# Designing a nanobody against a bacterial DUF6984 domain-containing protein

This site on a bacterial DUF6984 domain-containing protein sets acidic side chains beside aromatic and aliphatic ones. The chemical problem is to cover the nonpolar surface while accommodating carboxylates that are costly to pull away from water. All structures here are computed, and every outcome is an estimate from the modelled interface rather than a measurement.

Target sequence: MLDKFPFQSAQKSRRLREVEKVLLVTMLSFVPNSMTETLDTLLVEDLNDGGMGSIQFLSSGEKQRFGKELVEALYIDEDGILVIITVYLDKQDKLYEIDFWKVDFSPLLRYPTPDQIHKK

Starting nanobody: QVQLVESGGGLVQAGGSLRLSCAASERGSRIRHAGWFRQAPGKEREFVAAIRLSSGFTDYADSVKGRFTISRDNNKNTISLQMNSLKPEDTAVYYCAAIVTYYYGGRREQELHWGQGTQVTVSS

Structure prediction before any mutation:
Amino acid sequence: MLDKFPFQSAQKSRRLREVEKVLLVTMLSFVPNSMTETLDTLLVEDLNDGGMGSIQFLSSGEKQRFGKELVEALYIDEDGILVIITVYLDKQDKLYEIDFWKVDFSPLLRYPTPDQIHKK
Amino acid sequence: QVQLVESGGGLVQAGGSLRLSCAASERGSRIRHAGWFRQAPGKEREFVAAIRLSSGFTDYADSVKGRFTISRDNNKNTISLQMNSLKPEDTAVYYCAAIVTYYYGGRREQELHWGQGTQVTVSS
């Protein structure tokens, strides 16, 4: 069986959902960082990763360039499958991406809460 | 469009070994996460092994732990599955899968891709 992601169309930007803001705060608490961004105003888009929950951050009309990995954490989804969550920064140390990788490539069944996330 | 091409399947006797390879075919693509899956006749496709290319983190289904090893060949942008101590119950079509990142303008796109599969048959 050949499965492909749906055709990647132009996606509308959106604000972070509340569960995403909570997740991001939790992830940032794991490491020293100089984040000064106001989470309520950030714009993001979903990445077409098969429903795993990854998002990319958008800048106001300017291209962001990948900088570095900030922090990695582990989560066990409802089906017992390991999910690795990684926050990436751009070259200006602004938020770039939150990557969710569920190791069997299946969709995320439940968005993690802070007590379910453990620093790697 | 990226195509994932598996190779290395075949017929082998129980206790033997095979090495599968999976290569991505397109320019500008970057494999971020990769895995191997298998499907025996009349059964659902099942997870076998996965690798996160940035860190080398790996995970395996319980049924293959200690016998199978997933690895990356940095020189050829390929992902391999070394299968040792093969058993008749390992007989299946093996598929590779990958999350591939495309860099397009000022943004990234990610897509999950599957290969067409390669037959592995383990005889007693």
């Amino acid at each position: 069986m050949l499965d492909k992601f749906p055709f990647q169309s132009a996606q509308k930007s959106r604000r972070l959902r509340e569960v995403e803001k909570v997740l991001l705060v939790t992830m940032l608490s794991f490491v020293p960082n100089s984040m000064t961004e106001t989470l309520d105003t950030l714009l993001v888009e979903d990445l077409n990763d098969g429903g795993m929950g990854s998002i990319q951050f958008l800048s106001s009309g300017e291209k962001q360039r990948f900088g570095k990995e900030l922090v990695e954490a582990l989560y066990i989804d409802e089906d017992g499958i390991l999910v690795i969550i990684t926050v990436y920064l751009d070259k200006q140390d602004k938020l770039y991406e939150i990557d969710f990788w569920k190791v069997d490539f299946s969709p995320l069944l439940r968005y993690p809460t802070p007590d379910q996330i453990h620093k790697k | 469009q990226v195509q994932l091409v598996e190779s290395g399947g075949g017929l082998v006797q129980a206790g033997g070994s095979l090495r599968l390879s999976c290569a991505a075919s397109e320019r500008g693509s970057r494999i971020r996460h990769a895995g191997w899956f298998r499907q025996a006749p009349g059964k659902e496709r099942e997870f076998v092994a996965a690798i996160r290319l940035s860190s080398g983190f790996t995970d395996y289904a319980d049924s293959v732990k200690g016998r199978f090893t997933i690895s990356r060949d940095n020189n050829k942008n390929t992902i391999s599955l070394q299968m040792n101590s093969l058993k008749p119950e390992d007989t299946a079509v093996y598929y590779c899968a990958a999350i591939v990142t495309y860099y397009y303008g000022g943004r990234r796109e990610q897509e999950l891709h599957w290969g067409q599969g390669t037959q592995v048959t383990v005889s007693s």

Numbering runs sequentially along each chain. At the start, binder Arg32, Arg52, Arg107 and Arg108 form salt bridges, while binder His33 and several nonpolar residues cover target Trp101 and Phe105. Each variant alters the best design so far.

## CDR2 and CDR3

What does p.Arg52Lys do in CDR2?

Result: Predicted affinity increases, and the change is kept. Lysine preserves arginine's salt bridges to target Glu69 and Glu72, its hydrogen bond to Thr86 and its contact with Trp101. It gives up a hydrogen bond to target Tyr88 but lies against Glu72, so the slimmer cation may fit this acidic pair better.

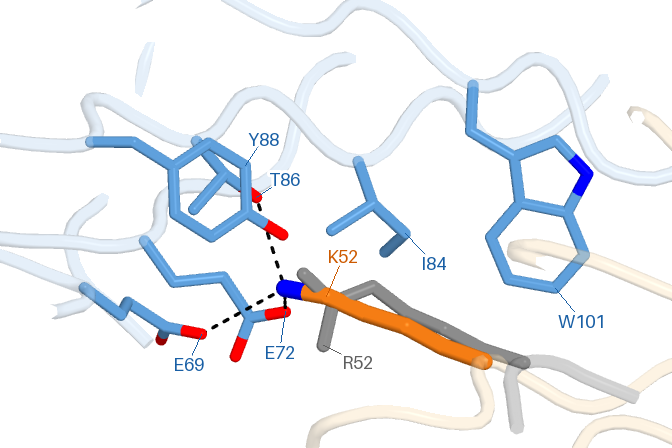
The p.Arg52Lys site, with the old side chain gray, the new one orange and target residues, including Glu69, Glu72 and Trp101, blue. In every panel, a dashed line is a polar contact in that particular model; some don't hold up in repeat predictions, and the text doesn't count them.

How does p.Ser54Lys fare nearby?

Result: It is predicted to be tolerated, without benefit, so Ser54 stays. Serine only grazes target Glu69 and Tyr88. Lysine reaches target Phe66, and binder Phe47 meets target Val103, but no salt bridge forms.

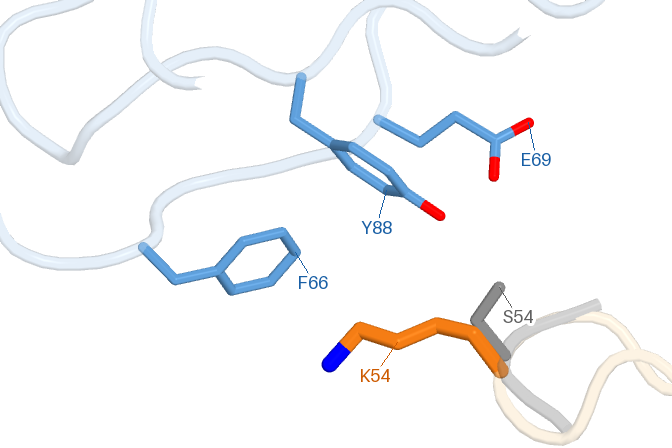
The p.Ser54Lys site with target Phe66, Glu69 and Tyr88.

What happens when p.Thr101Ile and p.Gln110Lys are combined in CDR3?

Result: The pair is expected to help, and both are carried forward. Binder position 101 has no lasting target contact before or after. Binder Gln110 touches target Leu47 and hydrogen-bonds to Glu97; lysine keeps the Leu47 contact, forms salt bridges with target Asp49, Glu97 and Asp99, and hydrogen-bonds to Ser54. These contacts plausibly contribute, although this variant does not separate the two changes.

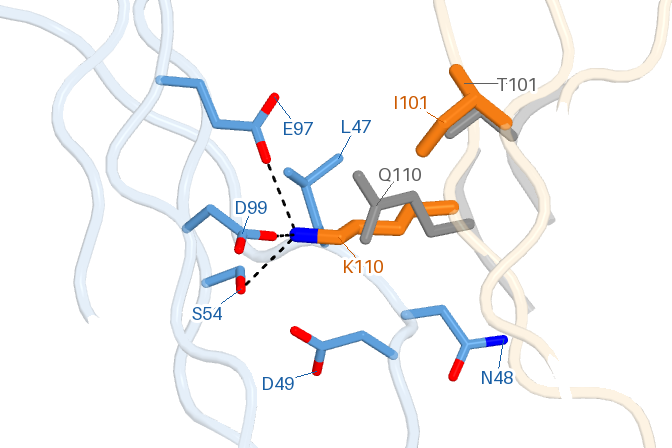
The p.Gln110Lys and p.Thr101Ile changes with target Asp49, Ser54, Glu97 and Asp99.

What follows from p.Gly106Thr in CDR3?

Result: Predicted affinity is essentially unchanged, and Gly106 remains. Threonine settles against target Lys63, which glycine only brushes, to no evident advantage.

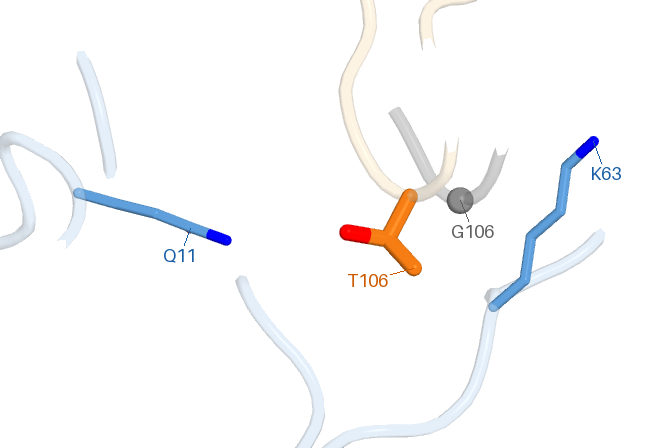
The p.Gly106Thr site with target Gln11 and Lys63.

How does CDR2 respond to p.Lys52Tyr?

Result: The change is predicted to be severely damaging, so Lys52 stays. Tyrosine rests against target Glu72, Ile84, Thr86 and Trp101 and hydrogen-bonds to Thr86 and Tyr88. However, both salt bridges vanish, and binder Phe57 leaves target Trp101. Added packing apparently cannot replace a positive charge beside the two glutamates.

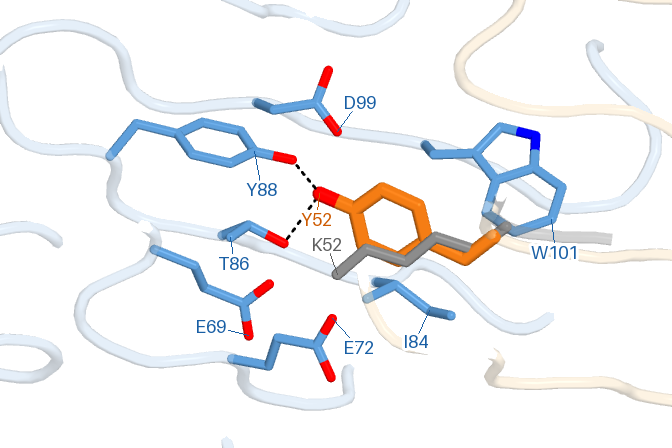
The p.Lys52Tyr site with target Glu69, Glu72, Thr86 and Trp101.

What does the charge reversal p.Lys110Glu do?

Result: It is predicted to be tolerated, though Lys110 is retained. Glutamate loses three salt bridges and sits near the like charges of target Glu97 and Asp99. Meanwhile, binder residues 110 and 112 gain backbone hydrogen bonds with target Asn48, which may compensate.

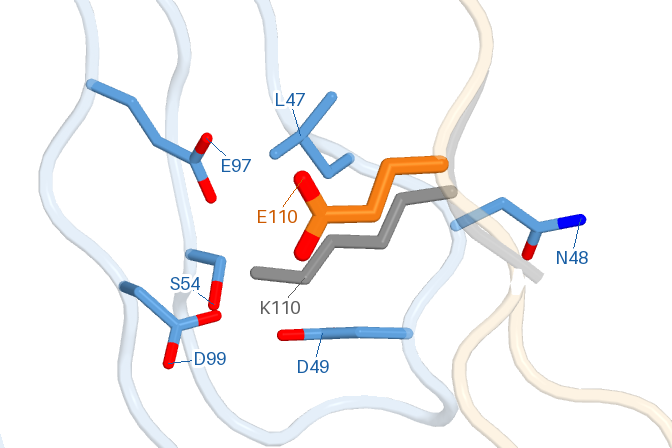
The p.Lys110Glu site with target Asn48, Asp49, Glu97 and Asp99.

What about p.Asp59Asn in CDR2 with p.Glu109Asp in CDR3?

Result: Predicted binding holds level, and neither is adopted. Binder Asn59 makes fuller contact with target Val103 than aspartate does, while neither residue at binder position 109 steadily engages the target.

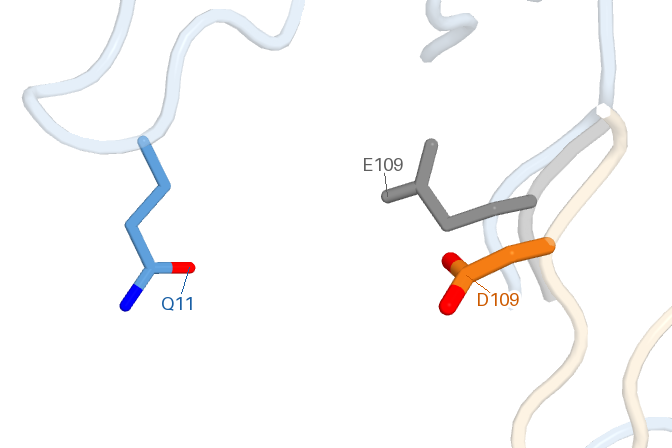
The p.Glu109Asp site with target Gln11.

How does p.Arg108Asn affect CDR3?

Result: The change is expected to be neutral; Arg108 stays. Asparagine keeps the backbone hydrogen bond to target Gln56, loses the contacts with Tyr96, and replaces the Glu97 salt bridge with a hydrogen bond. Arginine's long side chain therefore seems dispensable here.

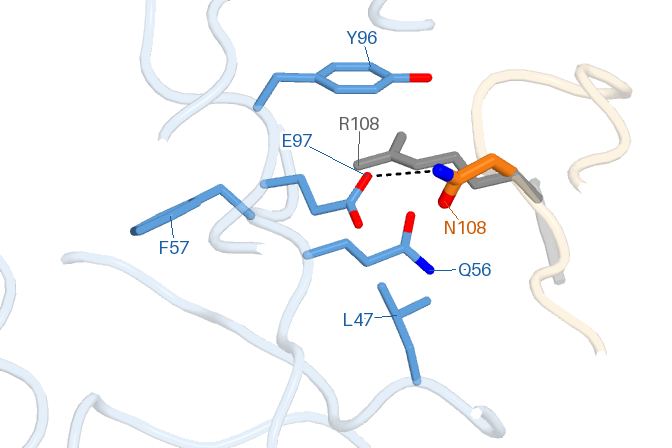
The p.Arg108Asn site with target Gln56, Tyr96 and Glu97.

## Around target Trp101 and Phe105

What does p.His33Ile do in CDR1?

Result: Predicted affinity decreases, so His33 remains. Both side chains cover target Trp101 and Phe105, but isoleucine cannot make histidine's hydrogen bond to target Asp99. A polar ring may better suit this boundary between aromatic and acidic surfaces.

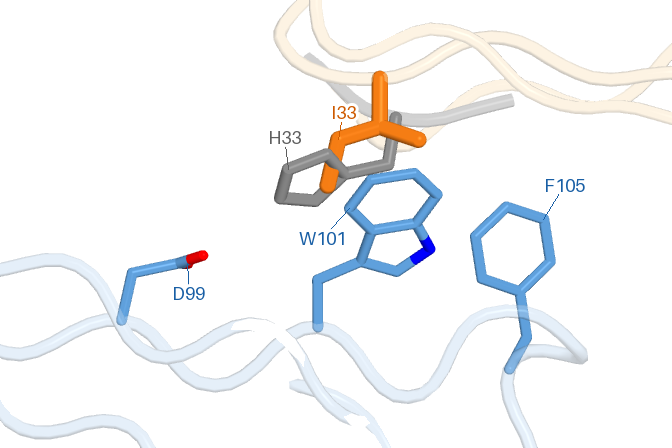
The p.His33Ile site with target Asp99, Trp101 and Phe105.

How do p.Gly35Lys in CDR1 and p.Leu112Ala in CDR3 fare together?

Result: They are expected to hurt and are dropped. Binder Gly35 scarcely reaches target Phe105, whereas lysine hydrogen-bonds to the backbone of target Val103. Binder Ala112 still touches Phe105, as leucine does, but binder His33 and Phe37 both lose that ring. Disrupted aromatic packing is a likely cause, though neither change can be singled out.

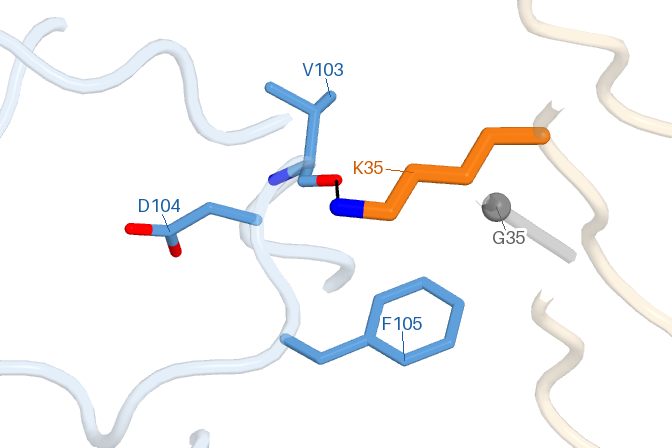
The p.Gly35Lys site with target Val103, Asp104 and Phe105.

What comes of adding a hydroxyl in CDR2 with p.Phe57Tyr?

Result: Little moves in predicted affinity, and Phe57 is retained. Tyrosine keeps contact with target Leu82 and Ile84 while losing Trp101 and Lys120, suggesting that either ring serves the aliphatic patch.

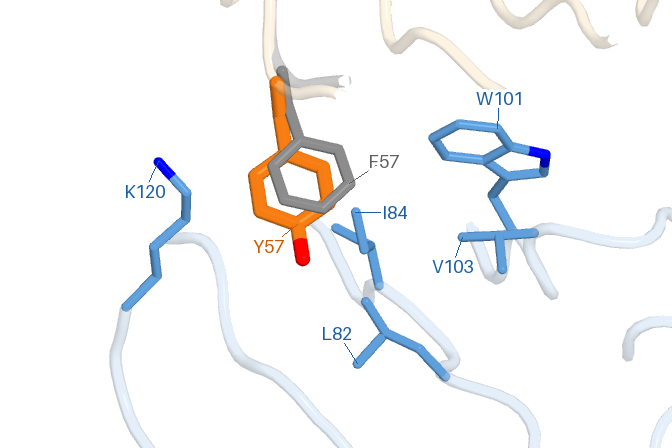
The p.Phe57Tyr site with target Leu82, Ile84, Trp101 and Lys120.

What is the effect of p.Ile99Asp in CDR3?

Result: It is predicted to improve binding and joins the best design so far. Binder Asp99 still touches target Phe105 but loses isoleucine's contact with target Asp49. Elsewhere, binder Lys110 gains a hydrogen bond to the target Phe100 backbone, binder Asp59 meets target Leu82, and binder Arg107 lies against target Glu45. Losses include the hydrogen bond from binder His33 to target Asp99. The local contacts do not explain the gain, which may reflect this wider rearrangement.

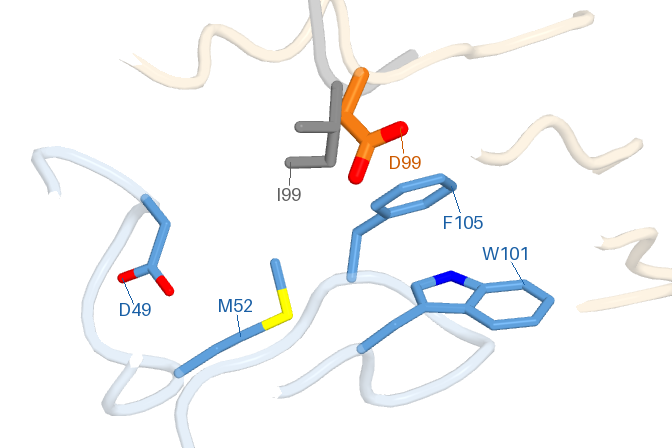
The p.Ile99Asp site with target Asp49, Met52, Trp101 and Phe105.

## CDR1 and CDR3

What does p.Ser29Arg do in CDR1?

Result: No appreciable effect is predicted, so Ser29 stays. Neither side chain makes a persistent target contact.

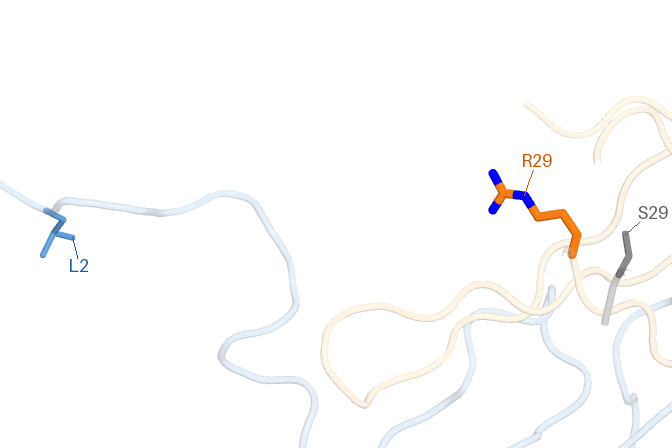
The p.Ser29Arg site with target Leu2.

What happens when p.Lys110Gln restores the starting residue?

Result: The reversion is predicted to impair binding, and Lys110 stays. Glutamine still touches target Asp49 but loses the salt bridge to target Asp99 and the hydrogen bonds to Ser54 and Phe100. This isolates a contribution from lysine. Charge alone seems an incomplete explanation, since glutamate is tolerated in the earlier design, perhaps through backbone bonds that glutamine does not gain.

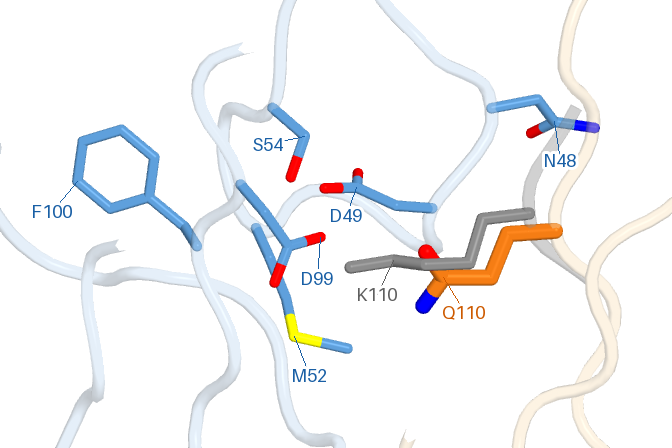
The p.Lys110Gln site with target Asp49, Ser54, Asp99 and Phe100.

How does p.Gly35Glu fare with p.Glu109Thr?

Result: Predicted affinity decreases sharply, and both are discarded. Binder Glu35 presses against target Trp101, Val103 and Phe105, probably burying a charge where glycine takes almost no room. Binder Glu109, which now hydrogen-bonds to target Ser9 and the Asn48 backbone, loses both bonds as threonine. Either change could be responsible.

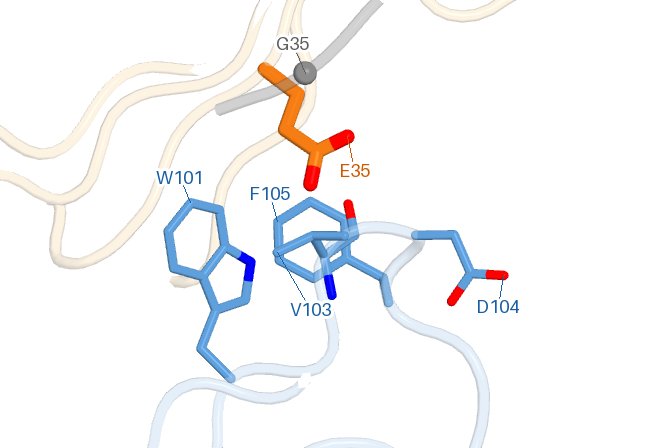
The p.Gly35Glu site with target Trp101, Val103, Asp104 and Phe105.

What follows from p.Arg30Asn in CDR1?

Result: This is predicted to be tolerated but is not carried forward. Neither arginine nor asparagine holds a steady contact with the target.

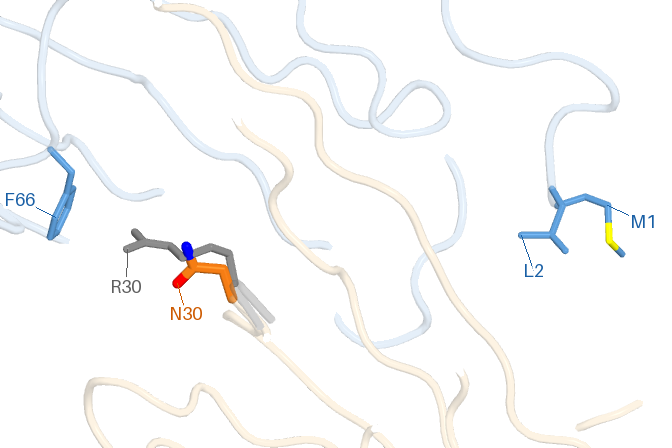
The p.Arg30Asn site with target Met1, Leu2 and Phe66.

How does CDR3 respond to p.Tyr104Arg?

Result: Expected binding is about the same, and Tyr104 remains. Tyrosine skims target Phe7 and Ser9, while arginine finds no stable partner. Binder Arg108 loses its salt bridge to target Glu97, again at no apparent cost.

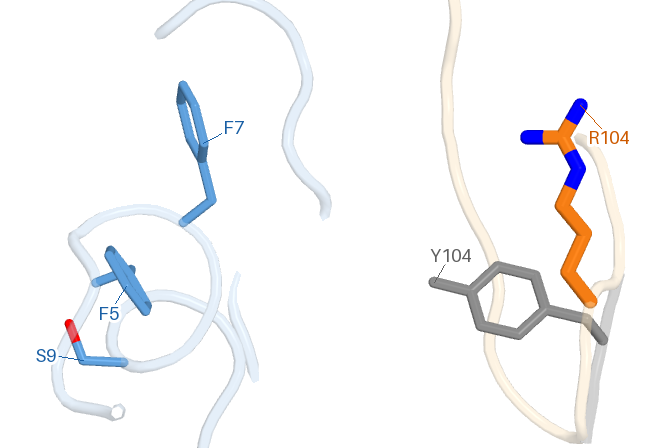
The p.Tyr104Arg site with target Phe5, Phe7 and Ser9.

## The whole interface

The best design overall carries p.Arg52Lys, p.Ile99Asp, p.Thr101Ile and p.Gln110Lys. It is predicted to bind far better than the starting nanobody, with a confidently modelled interface.

Final sequence: QVQLVESGGGLVQAGGSLRLSCAASERGSRIRHAGWFRQAPGKEREFVAAIKLSSGFTDYADSVKGRFTISRDNNKNTISLQMNSLKPEDTAVYYCAADVIYYYGGRREKELHWGQGTQVTVSS

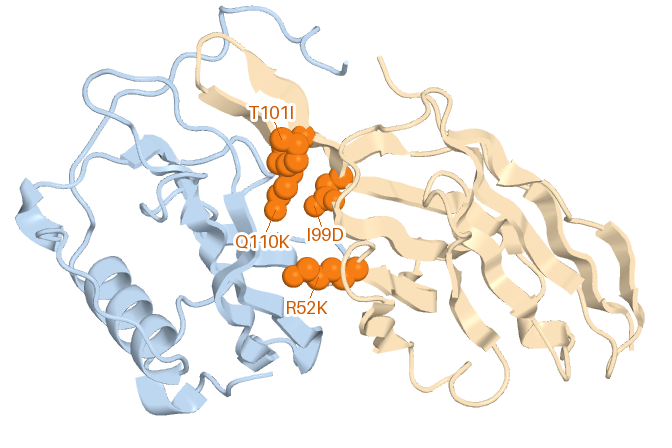
The final complex, with the target pale blue, the binder pale orange and side chains that differ from the start as orange spheres.

The predictions favor lysine at binder position 52, facing target Glu69 and Glu72, and lysine over glutamine at 110, beside target Asp99. Binder Arg32 and Arg107 supply further salt bridges, although neither is varied. Binder position 108 accepts asparagine, which preserves its backbone hydrogen bond.

Around target Trp101 and Phe105, the favored binder has histidine at 33, aspartate over isoleucine at 99, and the unvaried Phe37 and Ala50. Phenylalanine or tyrosine at 57 covers target Leu82 and Ile84. The changes tried at binder positions 29, 30, 54, 104 and 106 offer no predicted gain.

The predictions argue against trading the charge at binder position 52 for an aromatic ring, or the histidine at 33 for an aliphatic side chain. They also caution against long, charged residues at 35, although both examples come with a second change.